# Interface mutations in a minibinder against a DUF718 domain protein

The target is a DUF718 domain protein from the Pezizomycotina fungi. Its site combines the N-terminal tail, an exposed loop and neighbouring helices, which face two helices of an 89-residue minibinder.

Target sequence: MMSPDTEPKPKAARRIAQIVKLKPEFLEKYKEVHAAVWPEVLQQIKACNIEDYSIYHDPSSSVLFATFKYVGFDFEGDMERMRENPRVREWWAMTDGFQESLVPGAKDSESGNPPWWKELEEVFYLA

Starting binder: NDKEEEKKELREEIEFLKNSMEKLMKEYGEIMKEIEKLEKELKKSDDEKEKKKIEKEIEWQIKQAKHIMKRIKKAMRLIMEKRRELAEL

Here is the predicted structure of the unmutated complex.
């Protein structure tokens, strides 16, 4: 059995923070589906070197804040692999329907250019 | 910031890339085994609906293998580049 504690720390760990609007009528559904995320989606997120993935909701602004660490060496390649997974596409098609993008011209999560979630600038970090 | 710190950082990057590549190679091997298993199941199947389902799963596994191989090749290239940088210090 492999020990996860022996994996090397990435020198170029990338912290990502991003936002999208949650359509207010879908709040309870959004919580419901995220209480039981499909195993294939969780597996792909892990395989694509995404860790510490959290989504926060501010009811007053209807904003969802997502944060995660990327611990791989090829972010663009990992994101391409993510987008090619048919179960991930199906998941995104559902969750896109609960959300409204804050990125001008964004169509959906699958197209990804421009991105569906708006990336935020990191203005402070303490390890 | 001296040469010894720069060498240490390059060595750490190389080790990280090697470990990342080893993980990808293991995953590639697992996918190739799954493809072999699915191909045997396809040959045994007499049900058209089941055959199409198996064929779609094989296509997905092959696509995954291709993406993983691209990433293995990128890791190899990055390792060679960093080894060259290390040798020049």
């Amino acid at each position: 059995m492999m020990s996860p504690d022996t994996e090397p720390k990435p020198k170029a760990a990338r912290r990502i923070a991003q936002i999208v609007k949650l359509k207010p009528e879908f709040l309870e559904k959004y919580k419901e589906v995220h209480a039981a995320v499909w195993p294939e989606v969780l597996q792909q997120i892990k395989a694509c070197n995404i860790e510490d993935y959290s989504i926060y909701h501010d009811p007053s602004s209807s904003v969802l804040f997502a944060t995660f660490k990327y611990v791989g060496f090829d972010f663009e390649g990992d994101m391409e692999r993510m987008r090619e997974n048919p179960r991930v596409r199906e998941w995104w098609a559902m969750t896109d329907g609960f959300q409204e993008s804050l990125v001008p011209g964004a169509k959906d999560s699958e197209s990804g250019n421009p991105p569906w979630w708006k990336e935020l600038e990191e203005v402070f970090y303490l390890a | 910031n001296d040469k010894e710190e720069e060498k240490k950082e390059l060595r750490e990057e190389i080790e990280f890339l090697k470990n990342s590549m080893e993980k990808l190679m293991k995953e590639y091997g697992e996918i190739m085994k799954e493809i072999e298993k699915l191909e045997k199941e396809l040959k045994k199947s007499d049900d058209e609906k089941e055959k199409k389902k198996i064929e779609k799963e094989i296509e997905w596994q092959i696509k995954q293998a291709k993406h993983i191989m691209k990433r293995i090749k990128k890791a190899m290239r990055l390792i060679m580049e960093k080894r060259r940088e290390l040798a020049e210090l």

All structures and binding changes described here are computed, and none is an experimental measurement. Each round mutates the running best, initially the starting binder, and mutations carry forward only where stated.

## Helix 1 along the target's tail and loop

Round 1 tests E9->D/L17->V. Binder E9 grazes target K11, and L17 rests on target F73. Computed binding goes down. Neither shorter side chain holds a contact, and binder K74 also leaves F73. Poorer burial of that ring is a plausible cause, although this round does not separate the mutations.

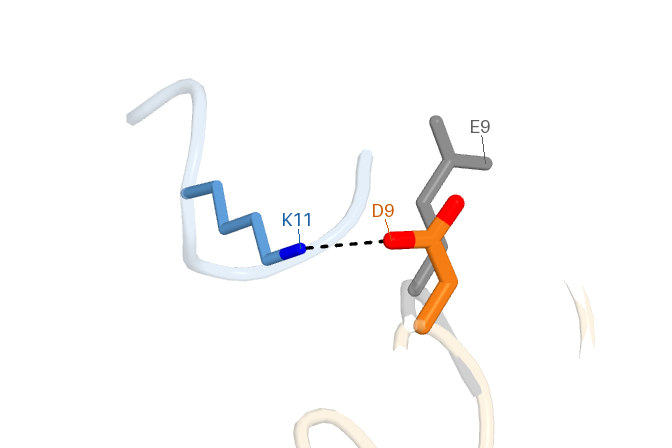
E9->D beside target K11, with the old side chain in gray, the new one in orange and the target in blue. Only one of the repeated predictions is pictured each time, with dashes for its possible hydrogen bonds; the text goes by what most predictions agree on, which may be fewer bonds.

Round 2 makes N19->L, at a position with no stable partner on the target. Computed binding goes up, and the variant becomes the running best. L19 lies against target P8, binder F16 reaches target K9, and binder E12 and K23 form salt bridges with target K11 and E7, respectively. Leucine probably gives the proline a nonpolar surface that helps settle the tail along the helix.

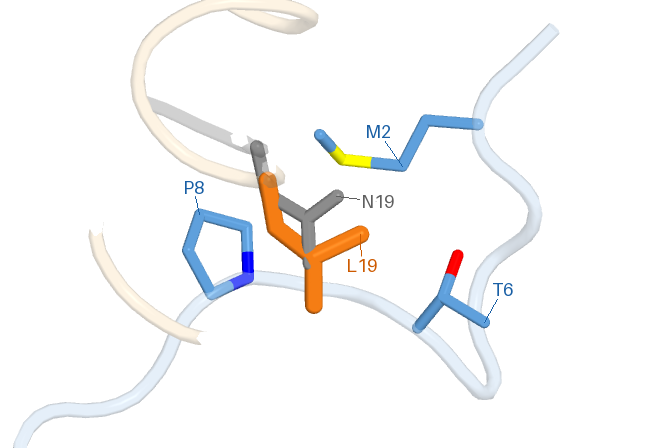
N19->L with target M2, T6 and P8.

In round 3, K23->F replaces a lysine that touches target M2 and P8 and pairs with E7. Computed binding goes down. The ring meets target P4, T6, E7 and P8, but the salt bridge disappears, as do contacts elsewhere with target K11 and E84. The new packing apparently fails to repay these losses.

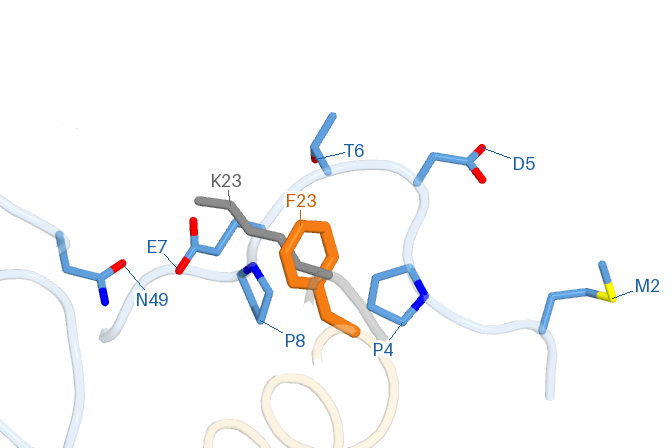
K23->F among target M2, P4 through P8, and N49.

Round 4 applies E27->F to the glutamate paired with target R81, and computed binding goes down. The phenylalanine only brushes R81, and binder K23 loses target P8. An aromatic ring seems a poor substitute for the opposite charge here.

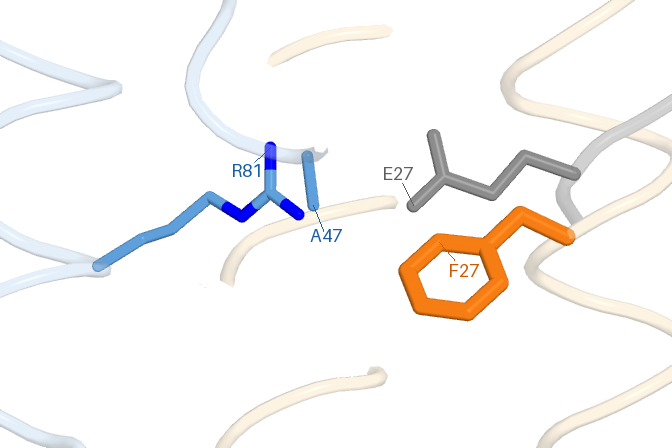
E27->F near target A47 and R81.

## Helix 2 along target D74 to P86

Round 5 combines W60->F/R71->Q. Binder W60 covers target E84, N85 and P86, while R71 touches target G77 and forms a salt bridge with D74. Computed binding goes up, and both mutations are kept. F60 retains N85 and P86, Q71 hydrogen-bonds to target D74 and D78, and binder Q64 gains a hydrogen bond to the backbone of target R81. Smaller side chains may seat the helix better, but neither can be credited alone.

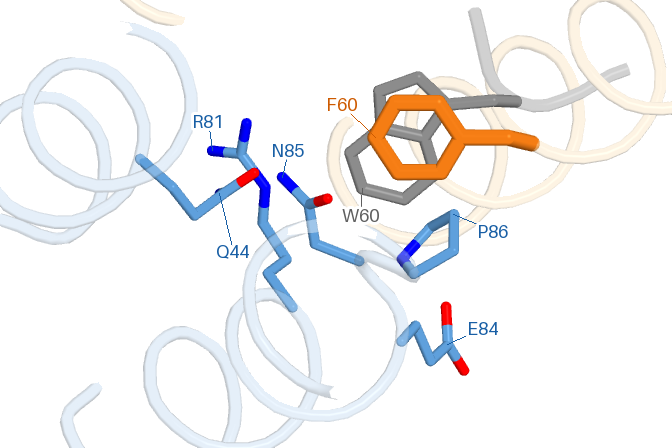
W60->F with target Q44, R81, E84, N85 and P86.

## The surroundings of target F73

Round 6 tests F16->I/K23->L. Binder F16 spans target K9, P10, G72 and F73, and K23 pairs with target E7. With this pair, computed binding goes down. Neither replacement stays in contact, and binder L19 loses target P8, suggesting that the tail is less well held.

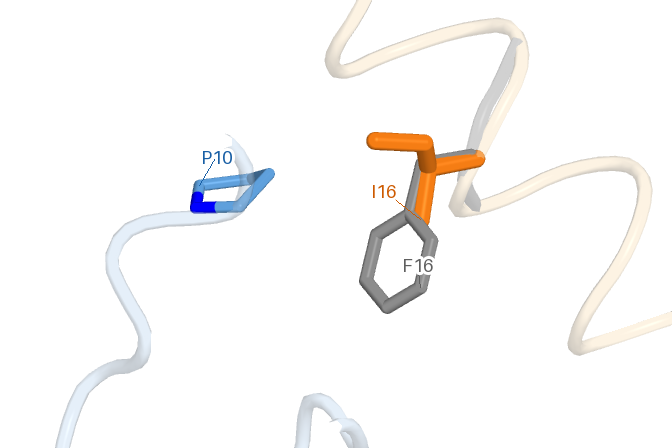
F16->I near target P10, with the old binder superimposed on the new pose.

In round 7, S20->N enlarges a residue lying against target F73. Computed binding is essentially unchanged. N20 still meets the ring, while binder F16 loses target K9 and binder K23 trades target E7 for N49. The position appears to accept either small polar residue.

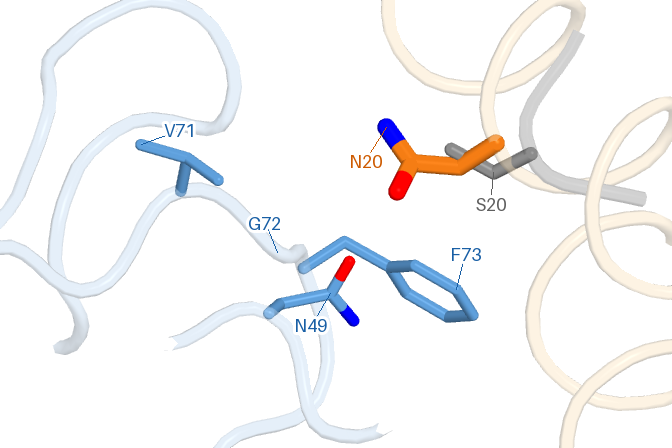
S20->N with target N49, V71, G72 and F73.

Round 8 makes K74->V/A75->W. Both original residues touch target F73, and K74 also forms a salt bridge with target D74. Computed binding goes down sharply. The variant cannot be placed reliably on the target, so its contacts are unknown. Valine cannot supply the charge, and tryptophan may be too large for the space that alanine fills.

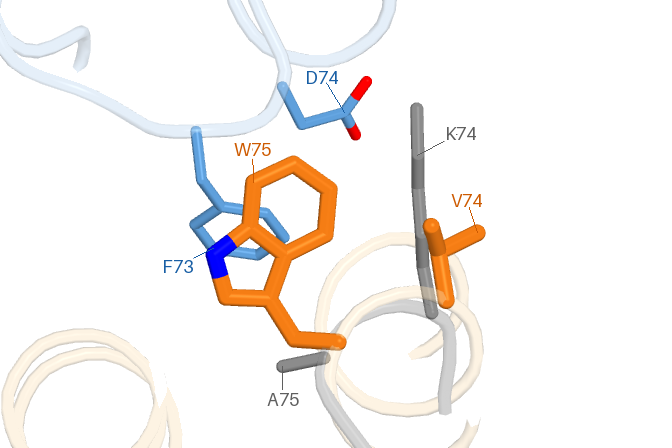
K74->V/A75->W superimposed on the earlier design's pose, beside target F73 and D74.

Round 9 introduces E13->M, where the running best has no lasting target contact. Computed binding holds about level. Methionine finds no partner either, which probably explains the lack of effect.

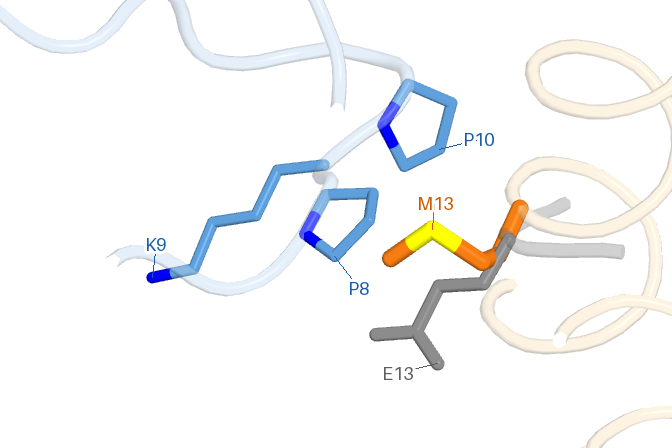
E13->M with target P8, K9 and P10.

Round 10 tests I68->L/A75->L, at residues resting on target R81 and F73, respectively. Computed binding goes down. Both leucines keep those partners, but binder L17 and S20 lose F73 as binder Q71 gains it. Extra bulk at position 75 may displace the ring from helix 1, though an effect of L68 cannot be excluded.

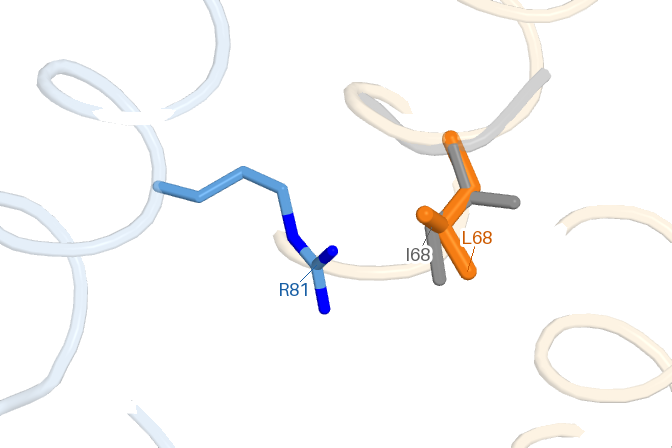
I68->L against target R81.

## Contacts with the target's tail, P86 and F73

Round 11 pairs E15->A/F16->H. Binder E15 touches target P8, and F16 bridges target K9, P10, G72 and F73. There is no clear change in computed binding. A15 keeps P8, while H16 keeps P10 and G72 and hydrogen-bonds to the backbone of target V71. A flat ring with a new polar bond may offset the loss of F73 and several tail contacts.

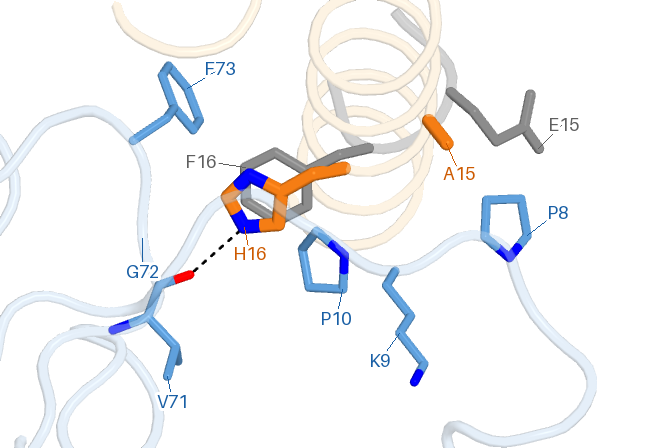
E15->A/F16->H with target P8 through P10 and V71 through F73.

In round 12, F60->Q removes the ring lying on target N85 and P86. Computed binding stays about the same. Q60 still touches P86, and binder E12 and K23 gain polar contacts with target K11 and N49. An aromatic residue seems dispensable here.

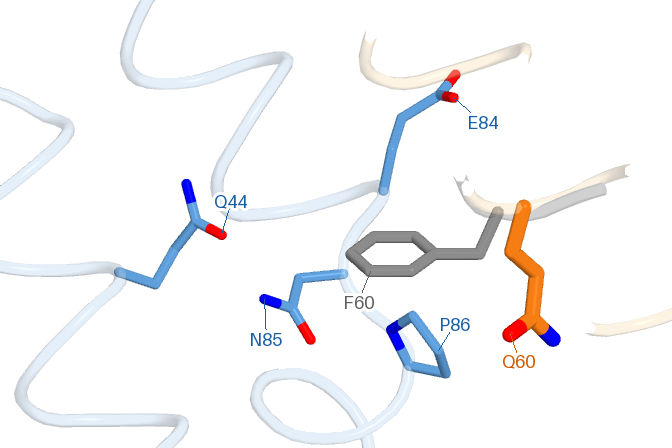
F60->Q with target Q44, E84, N85 and P86.

Round 13 makes E15->A alone, next to target P8, and computed binding is effectively unchanged. Alanine preserves the contact, so the carboxylate probably adds little. This also suggests that F16->H is roughly neutral in round 11.

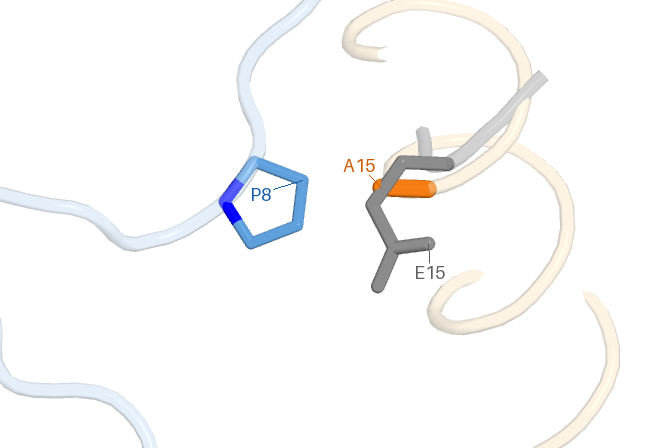
E15->A beside target P8.

Round 14 applies E9->G to a residue now paired with target K11. Computed binding remains about level. Glycine makes no contact, implying that this peripheral salt bridge is worth little, perhaps because water competes for both charges.

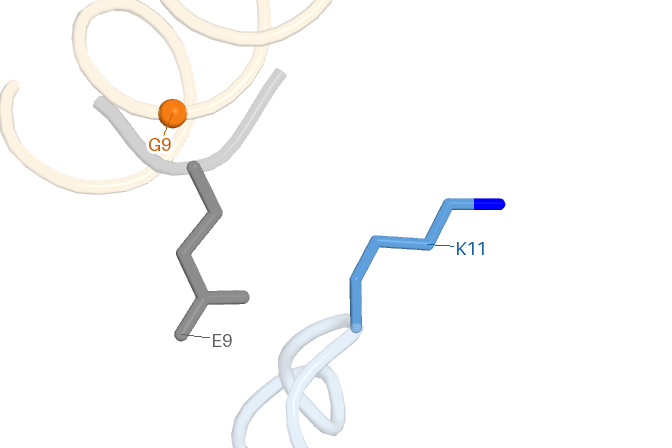
E9->G beside target K11.

In round 15, L17->V alone shortens a side chain resting on target F73. Computed binding goes down. As in round 1, both binder position 17 and K74 lose the ring, so this mutation could account for that earlier result. Valine likely lacks the reach, and it also favors helices less than leucine does.

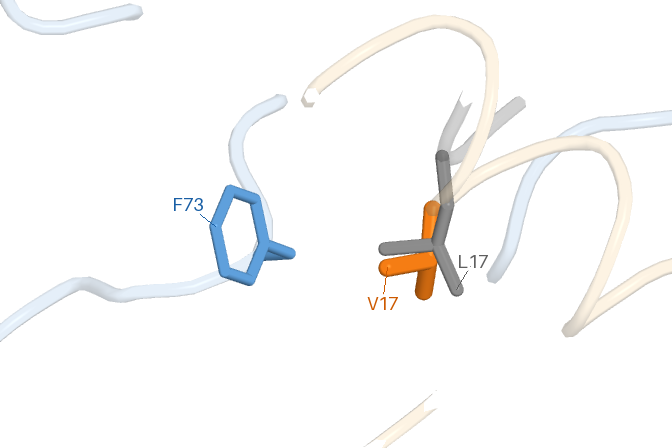
L17->V beside target F73.

## The target helix around R81 and its flanks

Round 16 tests M25->K/H67->K. Binder M25 has no regular target contact, while H67 lies against target E80, R81 and E84. Computed binding goes up, and both mutations enter the running best. K67 keeps R81 and forms a salt bridge with E84, and binder F60 and Q64 add packing on E84 and R81. The new charge pair is the likelier explanation, since K25 makes no contact, but neither mutation is tested alone.

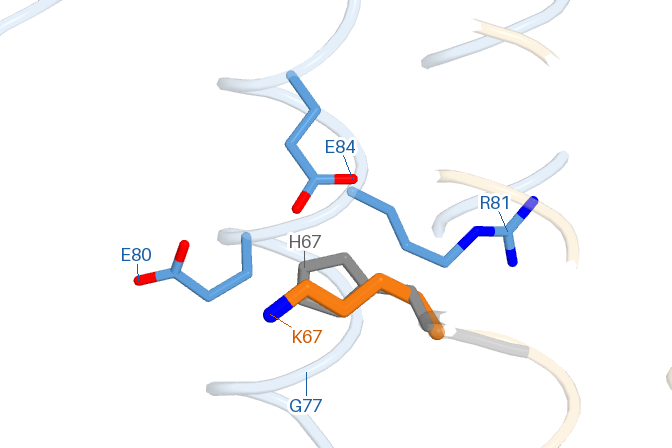
H67->K with target G77, E80, R81 and E84.

Round 17 makes E12->A/E27->D. Binder E12 skims target K11, and E27 pairs with target R81. Computed binding shows no real change. A12 has no partner and D27 only grazes target A47 and R81, but binder Q71 gains a hydrogen bond to R81. That bond and the retained negative charge may explain why aspartate is tolerated where phenylalanine is not.

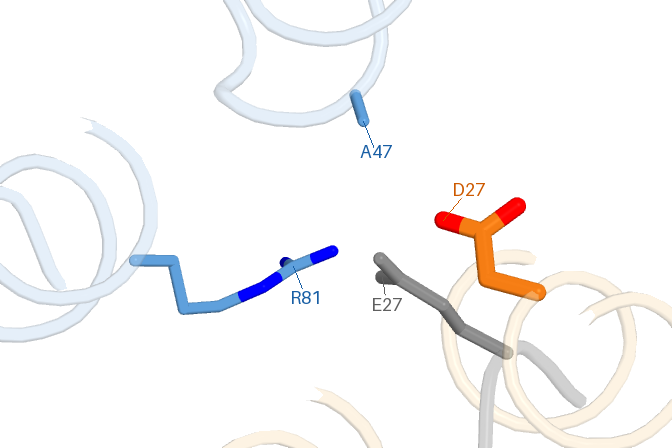
E27->D near target A47 and R81.

In round 18, E30->K reverses a charge that has no steady target partner. Computed binding is about the same. The lysine also makes no contact and is presumably too distant to matter.

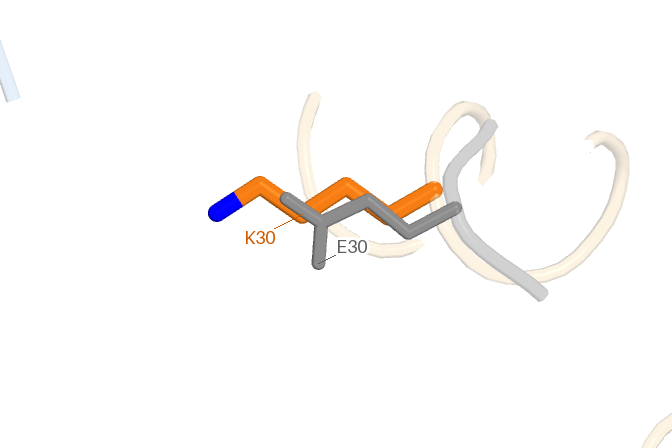
E30->K, with no target residue near enough to draw.

Round 19 combines L17->S/Q71->I. Binder L17 sits on target F73, and Q71 hydrogen-bonds to target D74 and D78. Computed binding goes down by a large margin. S17 still touches F73, which loses binder L24 and gains binder L78, while I71 meets target D74 and G77 without hydrogen bonds. Both changes plausibly hurt, one placing a polar group against a ring and the other a hydrocarbon beside carboxylates.

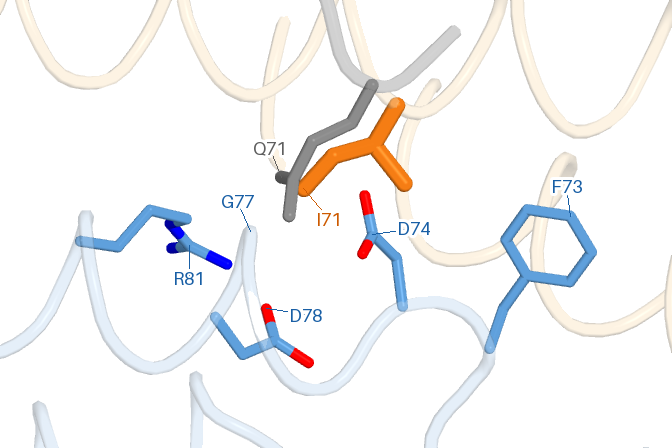
Q71->I with target F73, D74, G77, D78 and R81.

## What the target wants from a binder

The overall best is the round 16 design, carrying N19->L/M25->K/W60->F/H67->K/R71->Q. Its computed binding is far above that of the starting binder.

Final binder: NDKEEEKKELREEIEFLKLSMEKLKKEYGEIMKEIEKLEKELKKSDDEKEKKKIEKEIEFQIKQAKKIMKQIKKAMRLIMEKRRELAEL

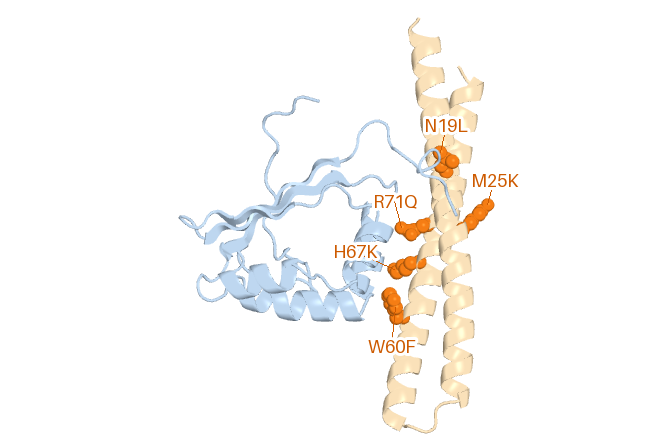
The final complex, with the target in pale blue, the binder in pale orange and side chains that differ from the start as orange spheres.

The predictions favor a close enclosure of target F73 by binder F16, L17, S20, L24, K74 and A75. Position 17 needs the reach of leucine, while position 20 accepts serine or asparagine. Paired mutations suggest keeping a flat ring at 16, a small residue at 75 and lysine at 74, opposite target D74. Along the tail, the predictions favor leucine at 19 against target P8 and lysine at 23.

The target's charged helix appears to suit mostly polar partners: an acid at binder position 27 near target R81, glutamine at 64 beside R81, lysine at 67 opposite target E84, and glutamine at 71 between target D74 and D78. Binder I68 adds packing on R81, and position 60 accepts phenylalanine or glutamine.

The substitutions tried at binder positions 9, 12, 13, 15 and 30 bring no predicted gain. The predictions argue against shortening L17, adding bulk at 75, and placing hydrophobic residues at 23, 27, 71 or 74, although the evidence for 71, 74 and 75 comes only from paired mutations.